The target is a DUF2007 domain-containing protein from an Armatimonadota bacterium.

Target sequence: MDMRWYILGERERQRIGQFVAVAAAYDDMTATLVRDHLLQNGIDAAFPPVFTLYWSKPTRIWVHADDEAEALRLLEELRARWVSN

Starting antibody Fv (chains numbered sequentially; H: and L: mark heavy and light residues, and target residues have no prefix): VH: QVQLVQSGAEVKETGESLNISCKVSGNTSAKKRISWVRQMPGNGLEWMGRIDTSDSDTNYRPSFQGHVTISADKSTSTAYLQWRSLKASDTAMYYCARENGLYEDDGNAYTVIAIWGQGTMVTVSS VL: EIVMTQSPLTLPVTPGAPASISCRSSQSPLDSYADKFRDWYLQKPGQSPQLLIYLVSTRFSGVPDRFSGSGSGTDFTLKISRVEAEDVGVYYCMQSVGTIDFGQGTRLEIK

This is the structural model for those sequences.
Amino acid sequence: MDMRWYILGERERQRIGQFVAVAAAYDDMTATLVRDHLLQNGIDAAFPPVFTLYWSKPTRIWVHADDEAEALRLLEELRARWVSN
Amino acid sequence: QVQLVQSGAEVKETGESLNISCKVSGNTSAKKRISWVRQMPGNGLEWMGRIDTSDSDTNYRPSFQGHVTISADKSTSTAYLQWRSLKASDTAMYYCARENGLYEDDGNAYTVIAIWGQGTMVTVSS
Amino acid sequence: EIVMTQSPLTLPVTPGAPASISCRSSQSPLDSYADKFRDWYLQKPGQSPQLLIYLVSTRFSGVPDRFSGSGSGTDFTLKISRVEAEDVGVYYCMQSVGTIDFGQGTRLEIK
């Protein structure tokens, strides 16, 4: 199974200001798909901010810290659907 | 899955009051900004204003200020659009929309609208 | 508040042909990053609007790759490489710096 994104473990969830990184993706299309899943479920996202422009891959997906737990739950759901297909 | 479910169509007369609602169903996030968008018959989309349902902070497009009231009930996750006295020119389709914030590290906040309500048709006869 | 002006207002297209819709804003953003917050929405007949493209050129999930967006400053463009019957509807550009301002809409029609 070619999973091109992953959920960040607790130690890997960087925090900058009000935002926390919750996932990482190896290409822009996959990063957009993951971010759009969060947007479709009402989770606000950080636009790929200046601090992520210096890293080509993997692209981190950031959410507001108040949404961390729900974002992780939604990403677990997305991962389950992705793997089962 | 977040859905915005709006109250049903309304047929009213000039001078009547009206309150239409937009309930956030399946809410998965802590805070929501809800916009109201008017579409008059045969015309385009007009943003009317927004409310942050977490603290009731409300912003109006100046042309709508004083003509409608936008409010929310945090306990029911419902936003409202209200008229004290309807005019025939209020005949329109009204959409609520969930504003997703897009943020940059410089603190700027911008909006994308991925989630729209189904619309509420309001018909005002004289 | 920014006026968004679309052209053309009505766009009849032969099936399979390309289509191009222009959007011009009344002001250039003072911050160069602010001009990236330009979206395109489609309202199909009898439906609520739906997001097509955000951040000038990012296709929302599920949007076919025949749709593309581009632009900078005051001038933004939506292109459809080969129009299909399901593309019929009204296309709106939108900006969200401050107020939310929609263009007046472009009705895409099959001729």
């Amino acid at each position: 199974m070619d999973m091109r994104w992953y959920i960040l473990g607790e130690r890997e969830r960087q925090r900058i200001g009000q935002f926390v990184a919750v996932a990482a993706a190896y290409d822009d299309m996959t990063a957009t798909l993951v971010r759009d899943h969060l947007l479709q479920n009402g989770i606000d996202a950080a636009f790929p901010p200046v601090f992520t422009l210096y890293w080509s891959k993997p692209t981190r997906i950031w959410v507001h810290a108040d949404d961390e737990a729900e974002a992780l739950r939604l990403l677990e759901e997305l991962r389950a659907r992705w793997v089962s297909n | 899955q977040v859905q915005l479910v709006q109250s049903g169509a309304e047929v009213k007369e000039t001078g009547e009051s009206l309150n239409i609602s937009c309930k956030v169903s399946g809410n998965t996030s802590a805070k929501k900004r809800i916009s109201w968008v008017r579409q008059m018959p045969g015309n385009g989309l007009e943003w009317m204003g927004r409310i942050d349902t977490s603290d009731s902070d409300t912003n109006y497009r100046p042309s709508f200020q004083g003509h409608v009231t936008i409010s929310a009930d945090k306990s029911t996750s419902t936003a409202y659009l209200q008229w004290r006295s309807l005019k025939a020119s209020d005949t329109a389709m009204y959409y609520c929309a969930r504003e997703n914030g897009l943020y940059e590290d410089d603190g700027n906040a911008y909006t994308v609208i991925a989630i729209w309500g189904q619309g509420t048709m309001v018909t005002v006869s004289s | 508040e920014i006026v968004m002006t679309q052209s053309p207002l009505t766009l009849p297209v032969t099936p399979g042909a390309p289509a191009s819709i222009s959007c011009r804003s009344s002001q250039s953003p003072l911050d160069s990053y602010a001009d990236k917050f330009r979206d395109w929405y489609l309202q199909k007949p009898g439906q609520s609007p739906q997001l097509l493209i955000y951040l000038v050129s990012t296709r929302f999930s599920g949007v076919p790759d025949r749709f593309s967006g581009s632009g900078s400053g005051t001038d933004f463009t939506l292109k459809i490489s080969r129009v299909e019957a399901e593309d019929v509807g009204v296309y709106y550009c939108m900006q969200s710096v401050g107020t939310i301002d929609f263009g007046q809409g472009t009705r895409l029609e099959i001729k």

Every structure and binding effect here is computed rather than measured, reflecting how a structure prediction model judges the interface.

## Variant 1: H:T28Y/H:R98D/L:T58Y

In the starting design, H:Thr28 in CDR-H1 rests against Glu70, and L:Thr58 in CDR-L2 grazes Thr32 and Arg35. H:Arg98 in CDR-H3 forms a salt bridge with Asp44 and hydrogen-bonds to the Gly42 backbone.

The variant is predicted to bind worse, so the starting design remains the incumbent. The complex cannot be modelled reliably. Swapping a positive charge for a negative one beside Asp44 could turn attraction into repulsion, but that effect cannot be separated from those of the two tyrosines.

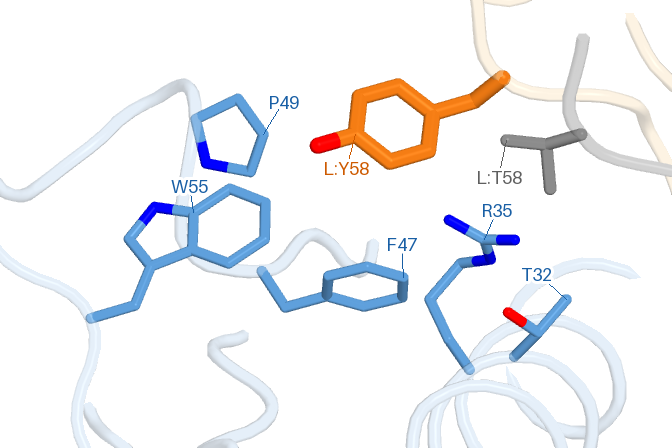
L:T58Y is shown with Thr32, Arg35 and Phe47, with the old side chain gray, the new one orange and target residues blue. The close-ups each come from a single predicted structure, whose polar contacts are dashed; the text goes by what most predictions agree on, which may be fewer bonds.

## Variant 2: H:T28S/H:N100A/H:Y103F

H:Thr28 contacts Glu70. In CDR-H3, H:Asn100 lies against Leu39 and hydrogen-bonds to the Ile43 backbone, while H:Tyr103 meets Phe19 and Asp44.

Predicted binding is weaker, and the mutations are dropped. No dependable binding mode emerges. Alanine removes an amide and phenylalanine a hydroxyl, so reduced hydrogen-bonding capacity in CDR-H3 is one possible cause.

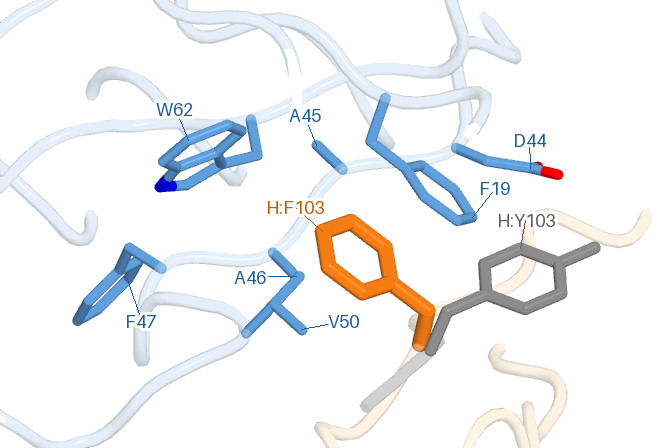
H:Y103F is shown with target residues including Phe19, Asp44 and Ala46.

## Variant 3: H:T58I/H:N100S/L:F37Y

H:Thr58 in CDR-H2 and L:Phe37 in CDR-L1 have no consistent target contact, whereas H:Asn100 engages Leu39 and Ile43.

The score is essentially unchanged, and the incumbent stays. H:Ser100 only brushes Leu39, Gly42 and Asp44, L:Tyr37 just reaches Phe47, and H:Ile58 remains off the interface. H:Thr28 loses Glu70, but H:Tyr103 gains a hydrogen bond to Asp44, which may offset the losses.

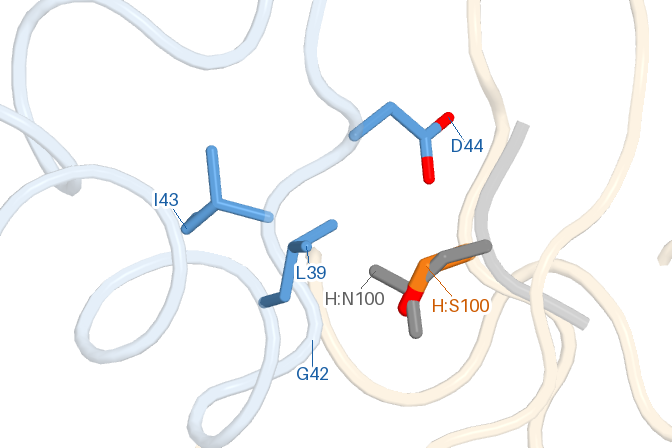
H:N100S appears with Leu39, Gly42, Ile43 and Asp44.

## Variant 4: L:F60S

L:Phe60 in CDR-L2 lies across Asp36 and Gln40, one turn apart on a target helix.

The mutation is predicted to destabilize the complex and is not kept. The antibody's placement becomes uncertain. A broad ring can cover the carbon portions of both polar side chains, and serine is probably too small to do so.

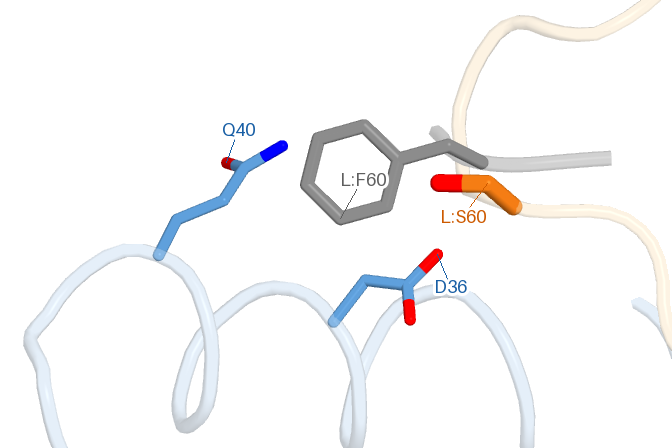
L:F60S is shown beside Asp36 and Gln40.

## Variant 5: H:E104W

H:Glu104 in CDR-H3 makes only glancing contact with Phe47.

Tryptophan is inferior by the score, so glutamate stays. There is no trustworthy pose to explain why. Although a nearby phenylalanine could offer aromatic packing, the bulky indole may not fit this part of the loop.

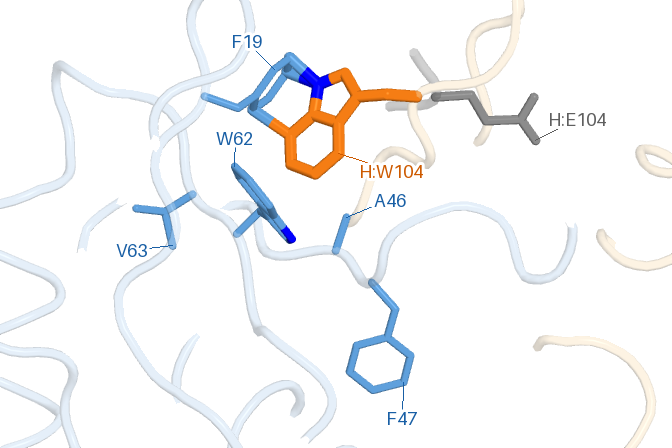
H:E104W is shown with target residues including Phe19, Phe47 and Trp62.

## Variant 6: H:T28S

This mutation removes a methyl group from H:Thr28, which sits against Glu70.

Predicted binding is about the same, and the incumbent stands. H:Ser28 only skims Glu70, suggesting that this contact contributes little. It also points to the CDR-H3 mutations as the likelier problem in variant 2.

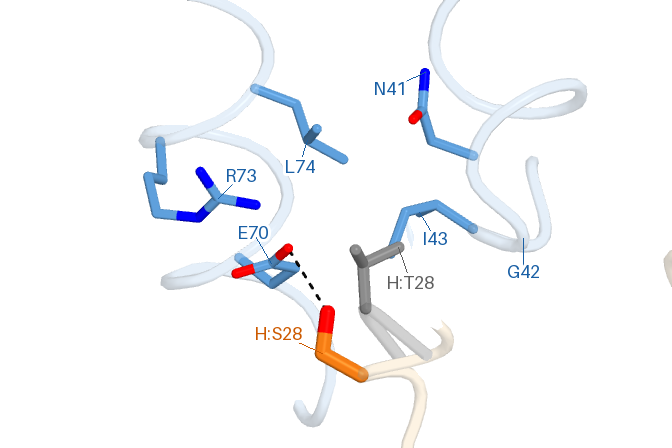
H:T28S appears with target residues including Asn41, Ile43 and Glu70.

## Variant 7: H:T28S/H:D105S/L:F37Y

H:Asp105 in CDR-H3 rests on Pro49 and Val50 in a target loop. H:Thr28 touches Glu70, and L:Phe37 has no regular partner.

This combination is predicted to bind far better and becomes the incumbent. H:Ser105 now contacts Pro48 and Pro49, H:Ser28 leaves the interface, and L:Tyr37 grazes Phe47. H:Asn27 gains contact with Glu70 and a hydrogen bond to the Asn41 backbone. H:Asn100 switches its hydrogen bond from the backbone of Ile43 to that of Leu39, and H:Ala30 loses its bond to Asp67.

Removing a charge from a nonpolar patch is a plausible explanation, since burying a carboxylate is costly. The other two mutations have appeared in neutral variants, but H:D105S is not tested alone, so the gain belongs to the combination.

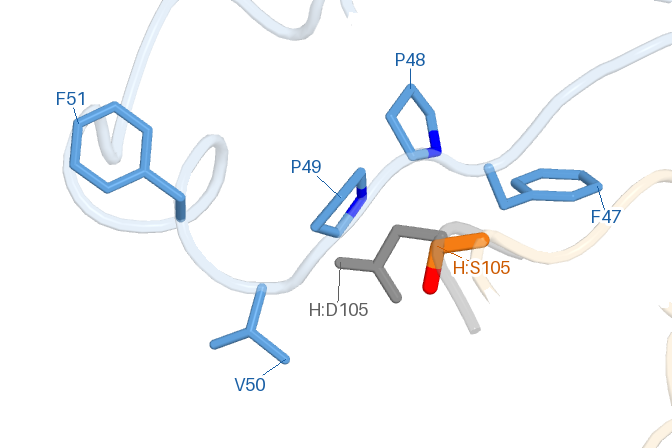
H:D105S is shown with the target loop from Phe47 to Phe51.

## Variant 8: H:S105M

The newly introduced H:Ser105 contacts just Pro48 and Pro49.

Methionine is predicted to stabilize the complex and is carried forward. It keeps both prolines and adds Ile16, Phe19, Phe47 and Trp62, along with a main-chain hydrogen bond to the Phe47 backbone. Its long, flexible side chain apparently fills a hydrophobic pocket that serine only borders.

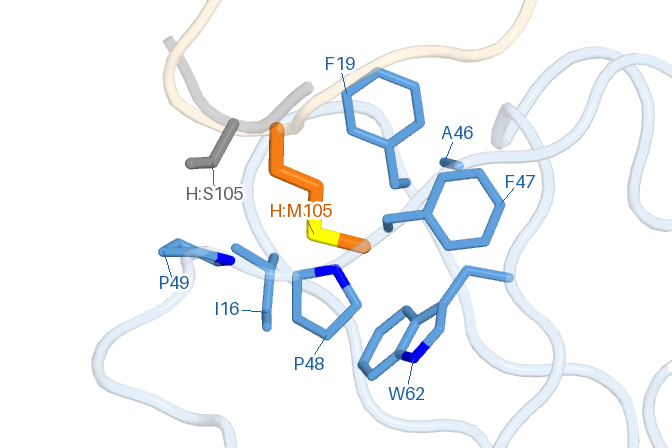
H:S105M is shown among Ile16, Phe19, Ala46, Phe47, Pro48, Pro49 and Trp62.

## Variant 9: H:E99N/H:G101Y

Both positions lie in CDR-H3. H:Glu99 is at the edge of contact with Asp44, while the H:Gly101 backbone hydrogen-bonds to Asp44 and to the Ala45 backbone.

The pair is superior by the score and joins the incumbent. H:Tyr101 preserves both bonds and adds packing against Asp44, while H:Asn99 remains peripheral. H:Asn100 regains its bond to Ile43, although the hydrogen bonds from H:Asn27 to Glu70 and from H:Tyr103 to Asp44 disappear. The benefit could come from added packing, less negative charge near Asp44, or both.

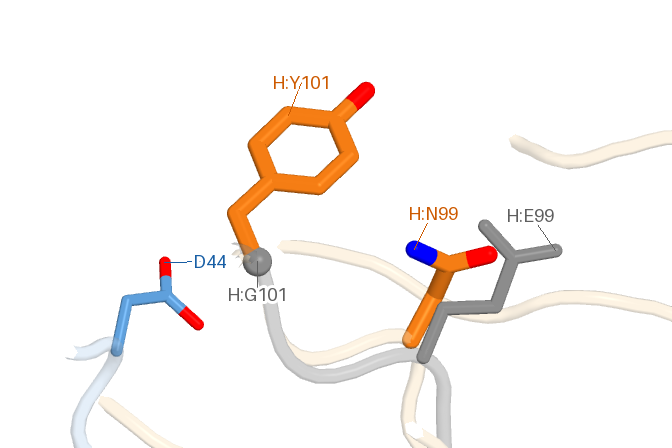
H:G101Y and H:E99N are shown with Asp44.

## Variant 10: L:F60L

L:Phe60 still spans Asp36 and Gln40 on the target helix.

With leucine, predicted binding is weaker, so phenylalanine is retained. L:Leu60 reaches only Asp36. Also lost are the hydrogen bond from L:Tyr54 to Arg35 and the contacts of L:Thr58 with Thr32 and H:Met105 with Pro49. Together with the serine result, this suggests that the site needs the ring's breadth, and that hydrophobicity alone is insufficient.

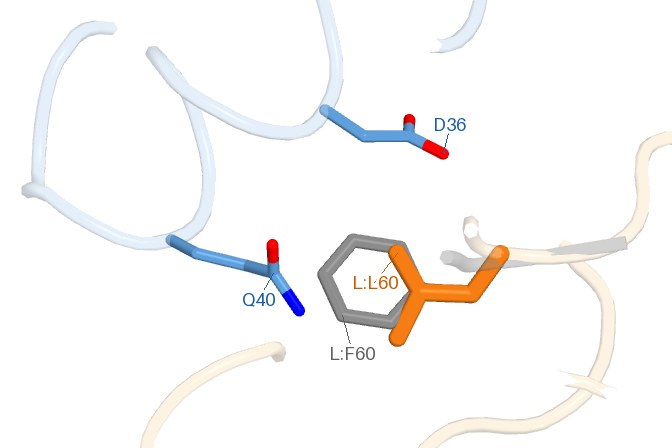
L:F60L appears beside Asp36 and Gln40.

## Variant 11: H:D106A/L:Y33L/L:L55Y

H:Asp106 in CDR-H3 contacts Pro49, L:Tyr33 in CDR-L1 rests on Val50, and L:Leu55 in CDR-L2 lightly touches Phe47.

The variant is predicted to bind worse and is set aside. H:Ala106 loses Pro49, L:Leu33 keeps Val50, and L:Tyr55 settles against Phe47. Next door, L:Tyr54 loses its Arg35 hydrogen bond and its packing with Asp36, while H:Asn100 trades its bond to Leu39 for one to Asp44. The extra Phe47 contact may come at the expense of the helix contacts, though no single mutation can be blamed.

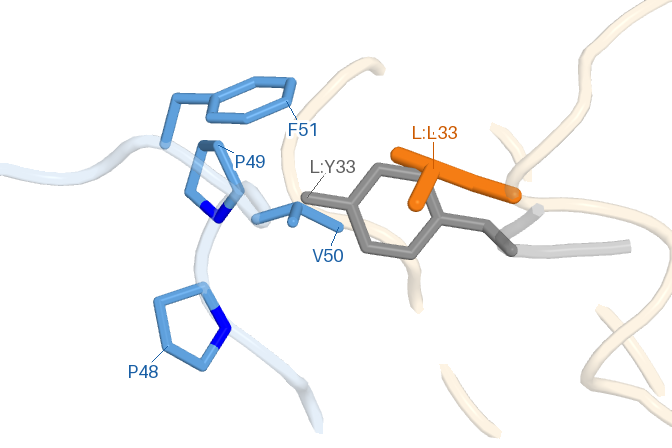
L:Y33L is shown with Pro48, Pro49, Val50 and Phe51.

## Variant 12: H:R33Y/L:Y33F

In the incumbent, H:Arg33 in CDR-H1 forms a salt bridge with Asp44, and L:Tyr33 contacts Val50.

This pair is inferior by the score and is discarded. Neither new ring holds a target contact. Nearby hydrogen bonds rearrange, H:Lys32 loses its salt bridge with Asp67, and H:Met105 loses Ala46. Poorer charge pairing is a likely cause, though the missing light-chain hydroxyl may also matter.

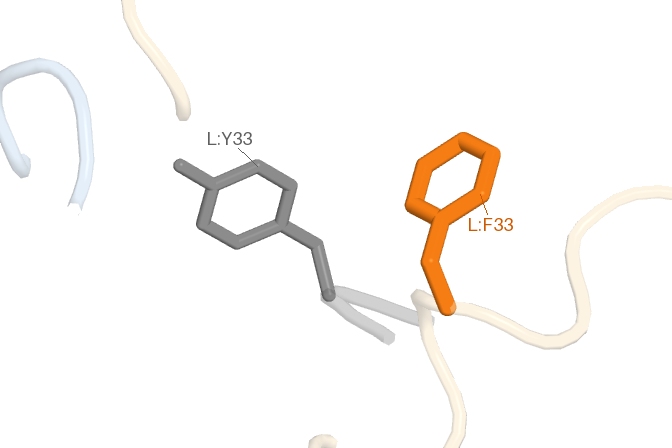
L:Y33F is shown with the old binder overlaid on the new pose and no target residue close enough to draw.

## Variant 13: H:Y101M

H:Tyr101 leans on Asp44, and its backbone hydrogen-bonds to Asp44 and Ala45.

Methionine is predicted to destabilize the complex, so tyrosine stays. H:Met101 makes the same contacts, which leaves the result unexplained locally. Elsewhere, H:Asn100 loses its Ile43 bond and L:Thr58 loses Thr32, perhaps because the ring helps set the loop's position.

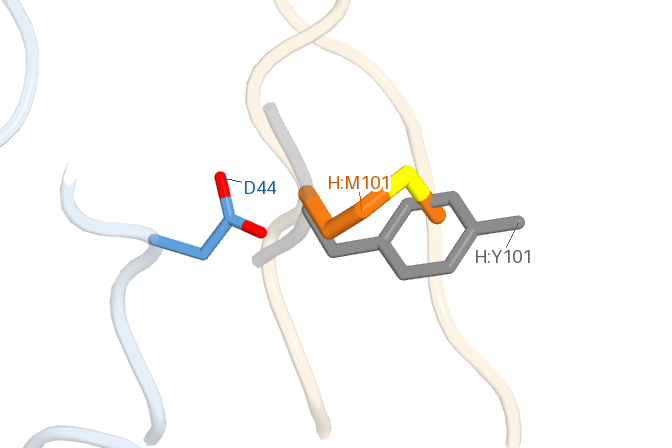
H:Y101M appears next to Asp44.

## Variant 14: H:K32R/H:M105S

H:Lys32 in CDR-H1 pairs with Asp67, and H:Met105 occupies the pocket lined by Ile16, Phe19, Trp62 and Ala46 through Pro49.

Predicted binding is far weaker, and the incumbent holds. H:Arg32 makes no lasting contact despite keeping the charge, and H:Ser105 merely skims Phe47 through Val50. H:Tyr101 loses its Asp44 packing and Ala45 bond, and H:Leu102 loses Phe47. A new salt bridge from H:Glu104 to Arg35 does not compensate. Emptying the pocket probably contributes, given variant 8, but H:K32R may add to the damage.

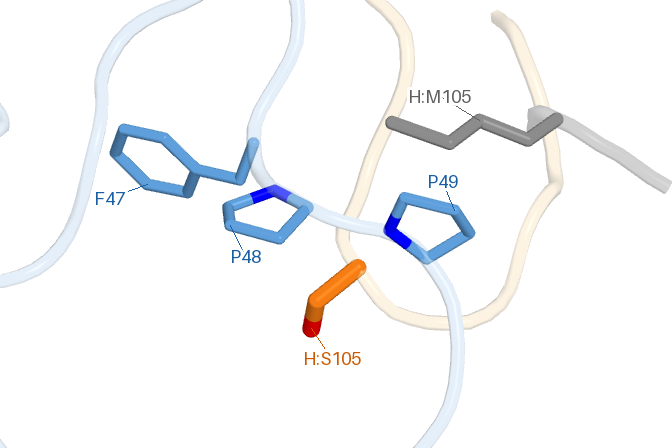
H:M105S is shown with Phe47, Pro48 and Pro49, with the old binder overlaid on the new pose.

## Variant 15: H:Y103L

H:Tyr103 lies against Phe19, Asp44 and Ala46, and its main chain hydrogen-bonds to those of Ala45 and Phe47.

This single mutation is predicted to bind far worse and is rejected. The model finds no convincing arrangement for the complex. Leucine could in principle make the same backbone bonds, so the flat ring probably supplies packing that holds this segment in register.

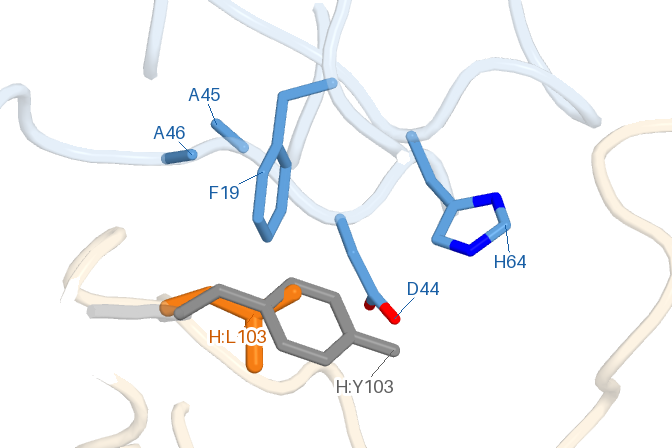
H:Y103L is shown with Phe19, Asp44, Ala45, Ala46 and His64.

## Variant 16: H:Y101R/H:E104D/L:Y54L

H:Tyr101 engages Asp44 and Ala45, and H:Glu104 grazes Phe47. The framework residue L:Tyr54 hydrogen-bonds to Arg35 and Asp36 while resting against Asp36 and Leu39.

By the score, the variant is far inferior, and it is not adopted. Its pose is too uncertain to read. Leucine cannot reproduce the side-chain hydrogen bonding of L:Tyr54, and position 101 again loses its ring. Either could matter, as could the shorter acid at 104.

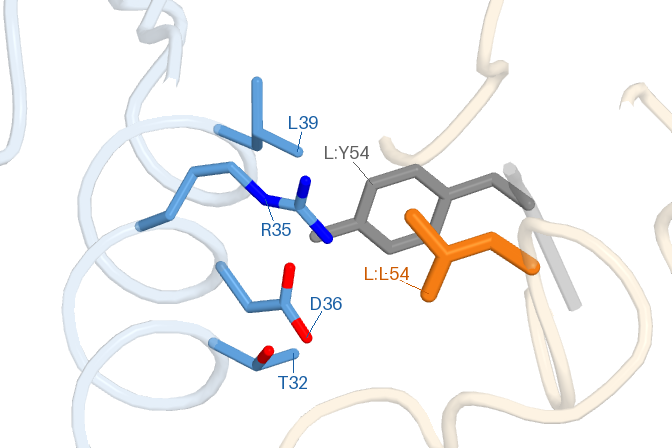
L:Y54L appears with Thr32, Arg35, Asp36 and Leu39.

## The resulting design and the target's preferences

The best design is variant 9, which carries H:T28S/H:E99N/H:G101Y/H:D105M/L:F37Y. It is predicted to bind far better than the start, and its interface is modelled with confidence.

Final sequence: VH: QVQLVQSGAEVKETGESLNISCKVSGNSSAKKRISWVRQMPGNGLEWMGRIDTSDSDTNYRPSFQGHVTISADKSTSTAYLQWRSLKASDTAMYYCARNNYLYEMDGNAYTVIAIWGQGTMVTVSS VL: EIVMTQSPLTLPVTPGAPASISCRSSQSPLDSYADKYRDWYLQKPGQSPQLLIYLVSTRFSGVPDRFSGSGSGTDFTLKISRVEAEDVGVYYCMQSVGTIDFGQGTRLEIK

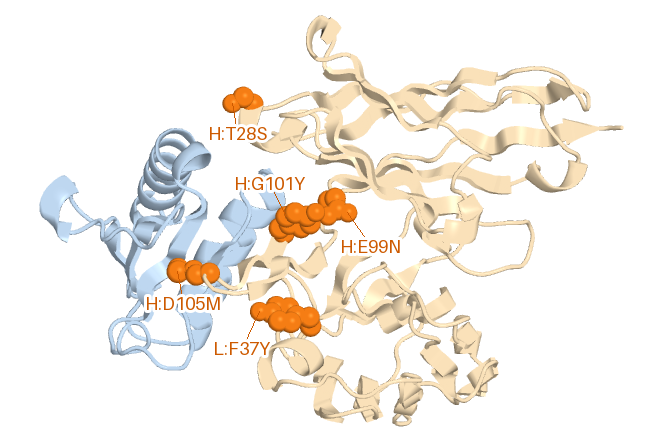
The whole final complex is shown with the target pale blue, the binder pale orange and side chains that differ from the start as orange spheres.

The predictions favor a CDR-H3 that pairs its backbone with Ala45 and Phe47 and supports that pairing with side-chain packing. The clearest preferences are methionine at H:105, reaching the hydrophobic pocket around Phe19 and Trp62, and tyrosines at H:101 and H:103.

On the target helix, they favor a broad ring at L:60 across Asp36 and Gln40, with L:Tyr54 and L:Ser61 supplying hydrogen bonds. Near the target's acidic residues, they favor positive partners: H:Arg33 and H:Arg98 for Asp44, and H:Lys32 for Asp67. Support for these polar contacts is less direct, since none of those residues is mutated alone.

The predictions argue against a small polar residue at H:105, tryptophan at H:104, and nonaromatic replacements at H:101, H:103 or L:60. More tentatively, they also disfavor negative charge beside Asp44 or against the nonpolar loop around Pro49.